# Interface mutations in a nanobody designed against ComFB

The nanobody covers a largely helical surface of the competence protein ComFB from Gammaproteobacteria, where hydrophobic side chains lie among charged and polar ones, bordered by loops. All structures and effects described here are model predictions, untested by experiment.

Target sequence: MISISNFYENLVIDQIGRTCEARQLNLDYDATQDIACLALNQLPPRYIRHTIDTIFYIPDEERASIDNAVADAVSNAIDKVTDNPR

Starting nanobody: QVQLVEYGGGSVQAGGYLRLSCVASGSSFFAFNIGWYRQAPGKERELVASILPNGITSYADSVKGRFTISRDNAKNTVYLQMNSLKPEDTAVYYCAATRFTDPEPSYWGQGTQVTVSS

Predicted structure:
């Protein structure tokens, strides 16, 4: 069994939670999954074996760039889902 | 603001099994790392099992192969299946929620007692 994941998966999911809290949105789980897919599809492919260790090796400068890219992708995805409900 | 409630604790004989549930109320449960911790009398609280938002799991060496963590985000619930229980598994079990980017939990349940008799 191959155990790999996309580097952005948990970062995107975390950001969805944070952004929905900040905007006071209470989206159902289906909408949350659609948002995750849209956001991940806007981010570059990056597959890893060691999710936690990989995140801790990121230099501070690169981390800020990653955080901004994730926040923007998630914000755009939330807007798309909430602007076109159902 | 997340509230966590544990269910399923009780007394069993050694070699038995129990299934714990952690039911969450509040928004954004799907985005949290959920961990099961335990604390025996006179000992420090220790992480037993954890599950990331995307489903990746981790276990303490003392429980690997015996305990299984799983989550159902649609029901805001995390489970701990505890098989082949030993007296040393006796403890209060706590469910805790941690932001993926944070080093320590932000929210804790009240705990549920698990007692394993020899």
């Amino acid at each position: 069994m191959i155990s790999i994941s996309n580097f952005y998966e948990n970062l995107v999911i975390d950001q969805i939670g944070r952004t929905c809290e900040a905007r006071q949105l209470n989206l159902d789980y289906d909408a949350t999954q659609d948002i995750a897919c849209l956001a991940l599809n806007q981010l570059p492919p990056r597959y890893i074996r060691h999710t936690i260790d990989t995140i801790f090796y990121i230099p501070d400068e690169e981390r800020a760039s990653i955080d901004n890219a994730v926040a923007d992708a998630v914000s755009n995805a939330i807007d798309k889902v909430t602007d076109n409900p159902r | 603001q997340v509230q966590l409630v544990e269910y399923g604790g009780g007394s069993v004989q050694a070699g038995g099994y129990l299934r714990l549930s952690c039911v969450a109320s509040g928004s954004s449960f799907f985005a949290f790392n959920i961990g099961w911790y335990r604390q025996a009398p006179g000992k420090e609280r220790e992480l037993v099992a954890s599950i990331l938002p995307n489903g990746i799991t981790s276990y303490a060496d003392s429980v690997k192969g015996r305990f299984t963590i799983s989550r159902d985000n649609a029901k805001n619930t995390v489970y701990l299946q505890m098989n082949s229980l030993k007296p040393e598994d006796t403890a209060v079990y706590y469910c805790a929620a941690t932001r993926f980017t944070d080093p320590e939990p932000s929210y804790w349940g009240q705990g549920t007692q698990v007692t394993v008799s020899s």

Numbering is sequential along each chain rather than following an antibody scheme. Mutations are always in the binder, and each mutant is compared with the baseline, the best design up to that point.

## F30->L and T101->D

With F30->L and T101->D, predicted binding is much weaker. In the baseline, CDR1 residue F30 lies against target I13, I16, G17, Y29 and T32, while T101 in CDR3 hydrogen-bonds to target R18. The mutant cannot be placed reliably. Leucine may cover the hydrophobic patch less well, but its effect is inseparable from the aspartate's.

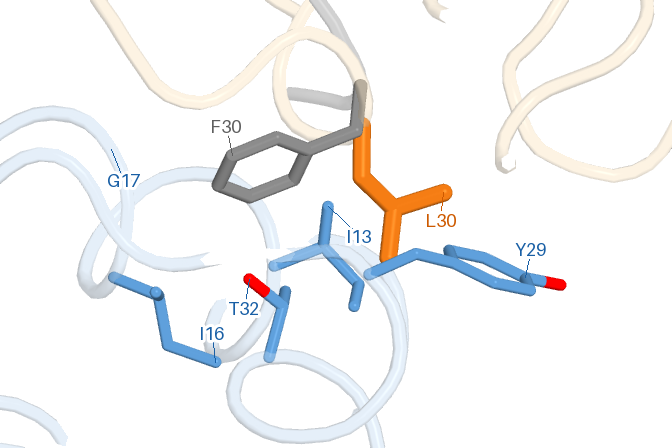
F30->L near target I13, I16, G17, Y29 and T32, with the old side chain gray, the new one orange and target residues blue. Only one of the repeated predictions is pictured each time, with dashes for its possible hydrogen bonds; the description keeps to bonds found in a majority of the models.

## F30->L and L52->Y

Pairing F30->L with L52->Y is predicted to be very harmful. Binder L52 in CDR2 originally meets target I52, an aliphatic pairing that a bulky tyrosine might disturb. No dependable binding mode emerges, and either mutation could be responsible.

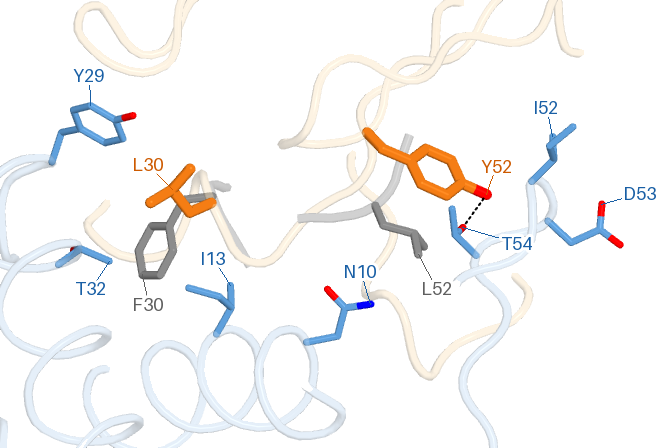
F30->L and L52->Y with target I13, Y29, T32 and I52.

## A31->N and F100->S

Predicted binding falls sharply with A31->N and F100->S. In the baseline, CDR1 residue A31 touches target I13, and F100 in CDR3 spans target N10, L11, D14 and I55. The mutant's placement is uncertain, plausibly because polar side chains replace nonpolar ones beside hydrophobic target residues.

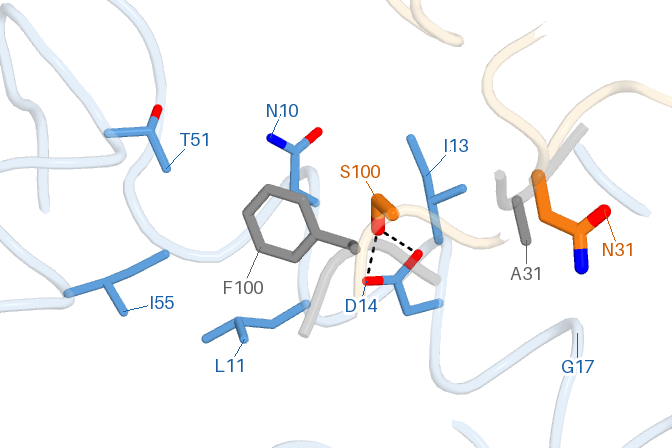
F100->S and A31->N with target N10, L11, I13, D14 and I55.

## N54->Y and R99->K

The combination of N54->Y and R99->K is predicted to be strongly harmful. CDR2 residue N54 originally hydrogen-bonds to target E9 and N10, and R99 in CDR3 forms a salt bridge with target E21. Tyrosine lacks the compact amide, whereas lysine keeps the charge. Without a trustworthy model of this complex, their effects remain unresolved.

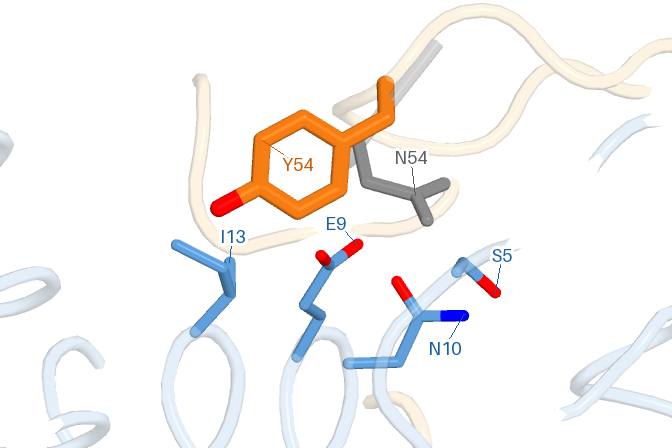
N54->Y beside target S5, E9, N10 and I13.

## P53->F and R99->Y

Together, P53->F and R99->Y are predicted to be neutral, so the baseline stays. In CDR2, F53 keeps proline's contact with target I13 and adds N10. Y99 exchanges the salt bridge to target E21 for hydrogen bonds to E21 and the G17 backbone, and removes a positive charge near target R18. Binder S28 loses its side-chain hydrogen bond to E21, so gains and losses may cancel.

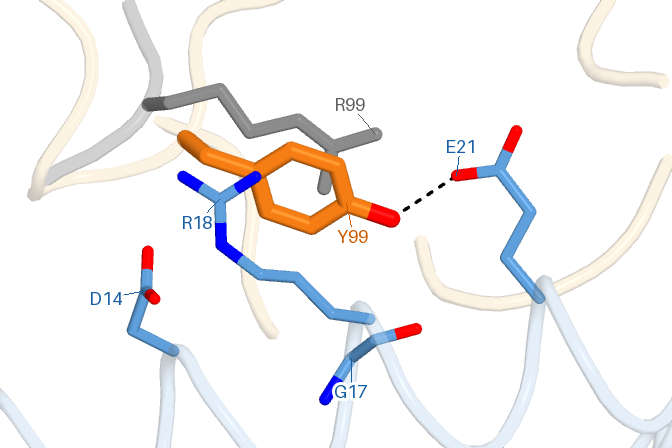
R99->Y among target D14, G17, R18 and E21.

## F30->W and R99->D

Predicted binding is far weaker with F30->W and R99->D, and no reliable complex emerges. Tryptophan may be too large for the phenylalanine site, while aspartate brings a negative charge to the position that paired with target E21.

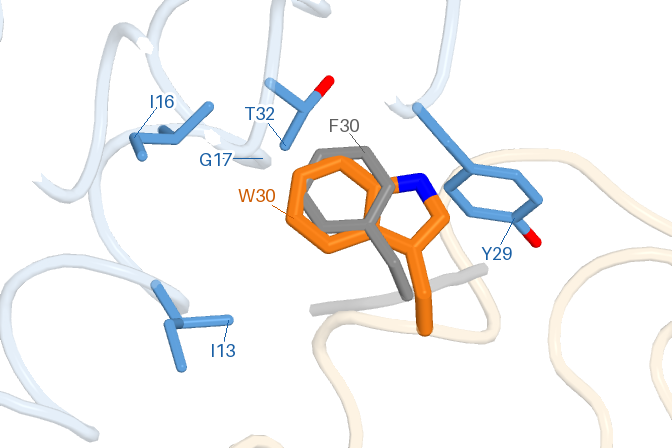
F30->W with target I13, I16, G17, Y29 and T32.

## S27->R, A31->S, L52->S and D102->E

The set S27->R, A31->S, L52->S and D102->E is predicted to be helpful and becomes the baseline. In CDR1, S27 only grazes target E21, but R27 extends along C20, E21, Q24, L25 and N26, hydrogen-bonding to N26 and the Q24 backbone. In CDR3, the longer E102 forms a salt bridge with target R18. Binder S31 still touches target I13, while S52 gives up target I52. The longer side chains probably outweigh that loss, although no mutation is isolated.

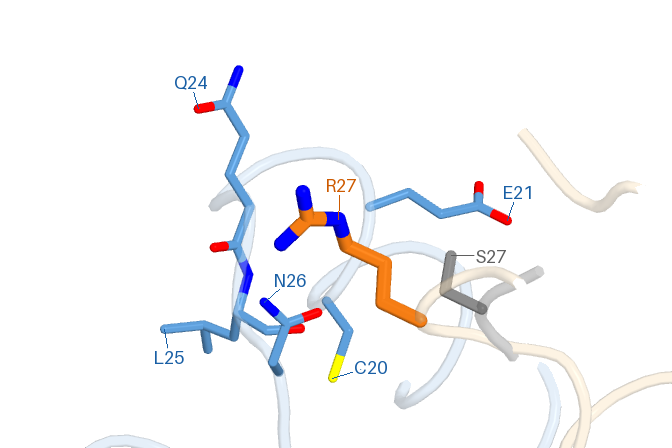
S27->R alongside target C20, E21, Q24, L25 and N26.

## F30->W and S31->A

Introducing F30->W with S31->A makes predicted binding much weaker. W30 gains target I13 but loses Y29, and binder N73, in the framework, loses its hydrogen bond to Y29. A31 touches I13 as serine does. The larger ring may unsettle this edge of the interface, even though binder N54 gains hydrogen bonds elsewhere.

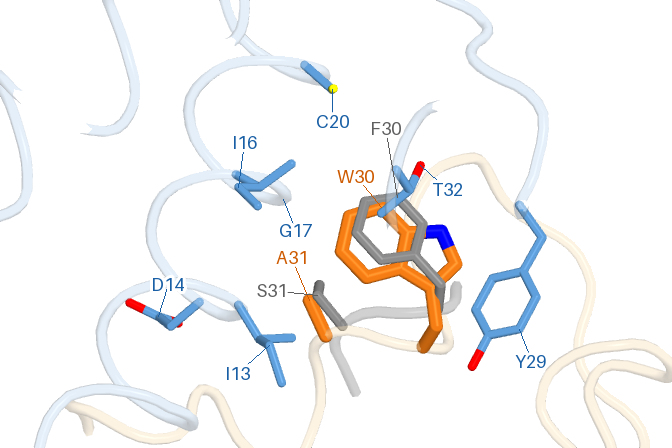
F30->W and S31->A with target I13, I16, G17, Y29 and T32.

## S52->L and F100->Y

Predicted binding is stronger with S52->L and F100->Y, and both are carried forward. The baseline's F100 touches target N10 and L11, whereas Y100 also reaches D14 and I55. The restored L52 merely brushes target N10, and binder N54 recovers hydrogen bonds to target E9 and N10. A better seating of CDR2 and CDR3 may explain the gain.

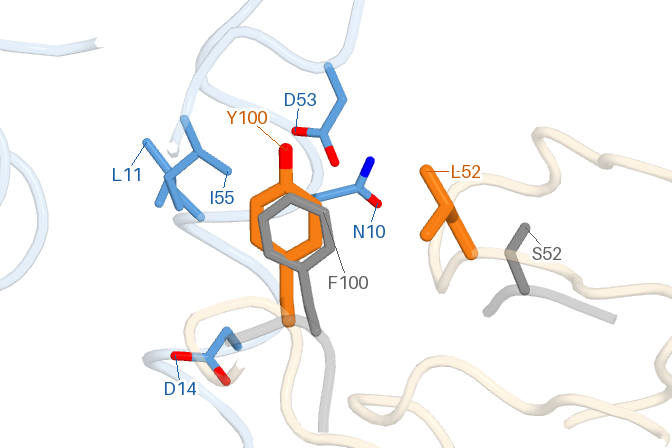
F100->Y and S52->L with target N10, L11, D14 and I55.

## S31->F and T101->S

The pair S31->F and T101->S is predicted to be very harmful. F31 spreads from target I13 onto I16, G17 and T32, the patch binder F30 already uses, and binder R27 loses target C20 and Q24. S101 keeps neither threonine's hydrogen bond to target R18 nor its contact with I55. Crowding in CDR1 and a looser CDR3 could both contribute.

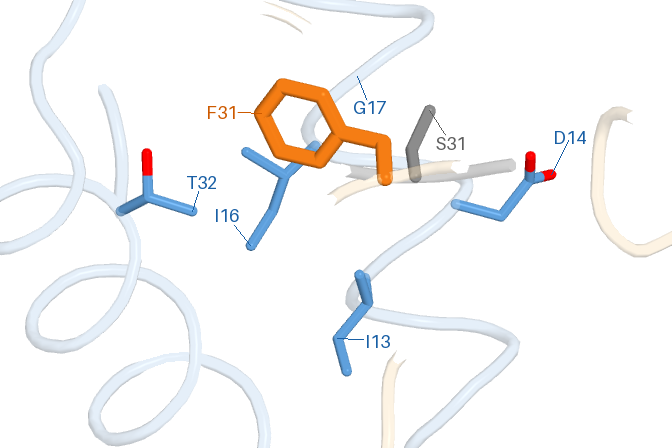
S31->F with target I13, I16, G17 and T32.

## S50->P and P103->R

With S50->P and P103->R, predicted binding is stronger, giving a new baseline. In CDR2, P50 meets target I52, where serine has no stable contact. In CDR3, R103 rests against target F56, which proline only skims; arginine's long, flat-ended side chain suits aromatic rings. Binder Y100 gains a hydrogen bond to target H50. These additions apparently outweigh the loss of binder E102's salt bridge to target R18.

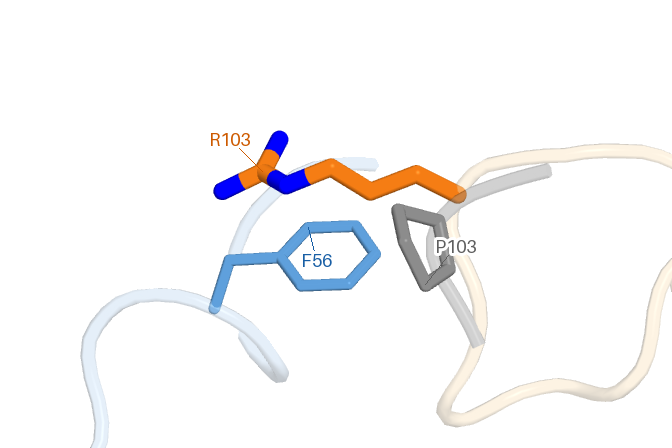
P103->R beside target F56.

## S28->I and I56->R

Predicted binding is weaker with S28->I and I56->R. In CDR1, I28 still touches target G17 but lacks the hydroxyl that bonds to E21. In CDR2, R56 keeps target H50, leaves T51, and hydrogen-bonds to S3 and the I4 backbone. These new bonds seem not to compensate for the losses.

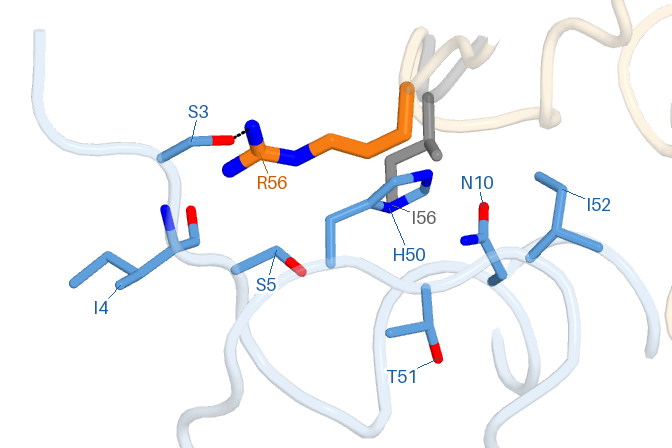
I56->R with target S3, I4, H50 and T51.

## R27->L and Y100->G

Combining R27->L with Y100->G is predicted to be highly harmful. L27 touches only target N26 and forms none of arginine's hydrogen bonds. G100 makes a backbone hydrogen bond to target D14 but leaves the tyrosine site empty, and CDR2 contacts also recede. Stripping both large side chains probably loosens the whole interface.

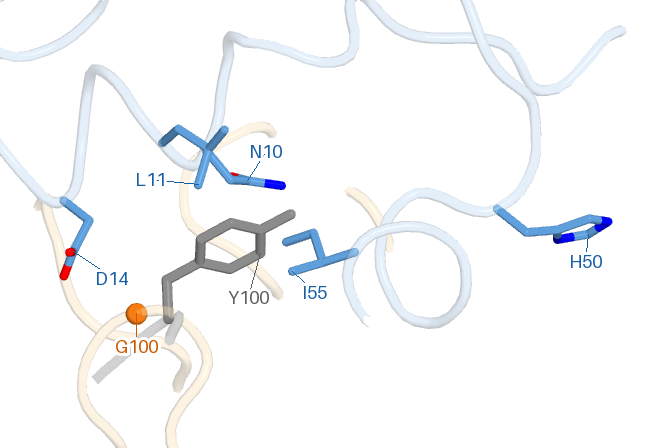
Y100->G with target N10, L11, D14, H50 and I55.

## R27->S, Y100->F, T101->S and E102->L

Predicted binding drops steeply with R27->S, Y100->F, T101->S and E102->L. S27 is too short to reach the target's Q24–N26 loop. F100 loses target L11 and, lacking a hydroxyl, the bond to H50. S101 gives up target R18 and I55, while L102 stays as peripheral as glutamate. The decline likely reflects these accumulated losses.

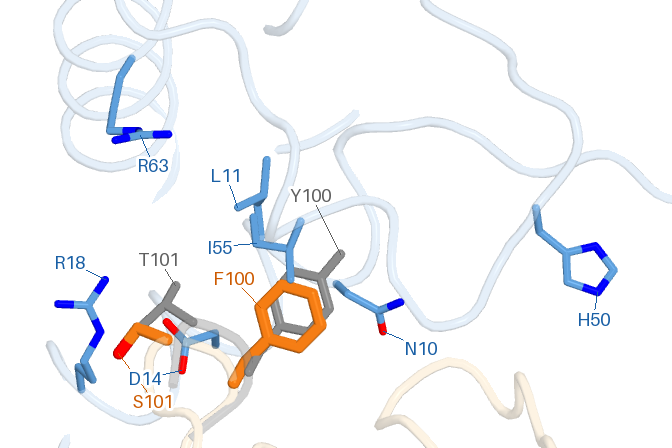
Y100->F and T101->S with target L11, D14, R18, H50 and I55.

## T57->F and E102->F

The mutations T57->F and E102->F are predicted to be very harmful. CDR2 position 57 has only marginal contacts before and after, while F102 newly meets target I55. Binder R99 gains a salt bridge to target D14, but binder R27 and Y100 lose hydrogen bonds to target Q24 and H50, respectively. This mixed picture does not fully explain so large a decline.

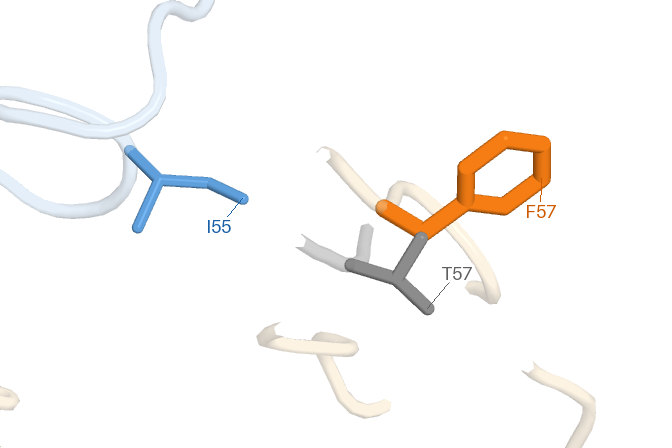
T57->F near target I55.

## L52->V and R103->A

With L52->V and R103->A, predicted binding is much weaker. V52 retains leucine's contact with target I52, but A103 scarcely reaches target F56. Binder Y100 also loses its bond to target H50, and T101 leaves target I55. Arginine may help hold CDR3 in place, although a contribution from valine cannot be excluded.

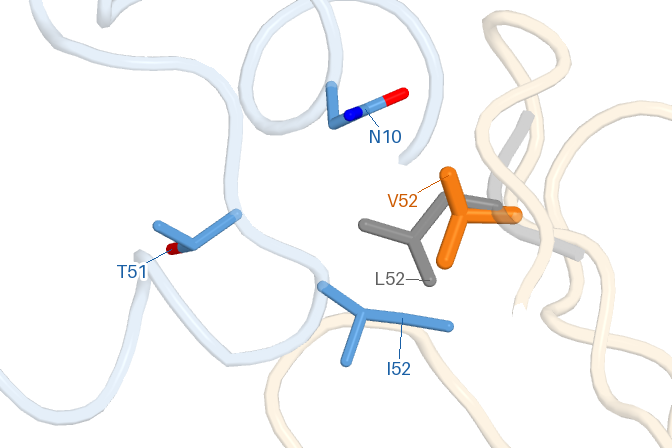
L52->V with target N10, T51 and I52.

## The final design and what ComFB favors

The best design carries S27->R, A31->S, S50->P, F100->Y, D102->E and P103->R. Its predicted binding is much stronger than the starting nanobody's, and its interface is modelled with confidence.

Final nanobody: QVQLVEYGGGSVQAGGYLRLSCVASGRSFFSFNIGWYRQAPGKERELVAPILPNGITSYADSVKGRFTISRDNAKNTVYLQMNSLKPEDTAVYYCAATRYTEREPSYWGQGTQVTVSS

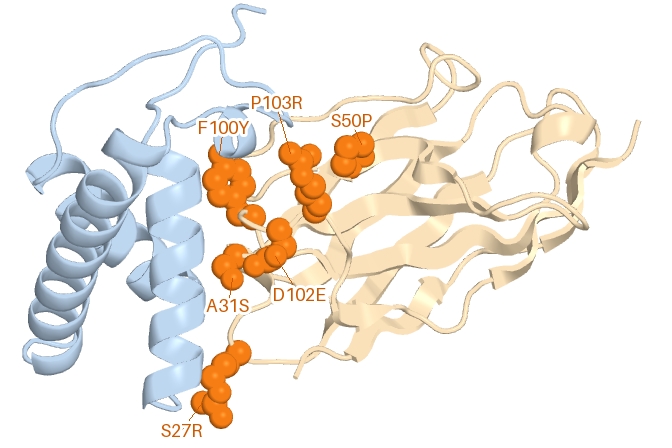
The final complex, with the target pale blue, the binder pale orange and side chains that differ from the start as orange spheres.

Because mutations always come in groups, individual preferences are inferences. In CDR1, the predictions favor a long hydrogen-bond donor, R27, for the target's Q24–N26 loop, and a small hydroxyl, S28, for target E21. Phenylalanine at binder position 30 suits the patch around target I13 and I16, with a small neighbor at 31.

In CDR2, the predictions favor nonpolar P50 and L52 against target I52, the N54 amide at target E9 and N10, and I56 beside target H50 and T51. In CDR3, they favor Y100 across target N10, L11, D14 and I55 with its hydroxyl at H50, T101 at target R18, and R103 against target F56. Binder position 99 appears to accept arginine or tyrosine opposite target E21.

The predictions argue against resizing binder F30, shortening binder residues 27, 100, 101 or 103, and adding bulky rings at binder positions 31, 54, 57 or 102. New contacts tend not to help when they come at the cost of established hydrogen bonds and add little reach across the target.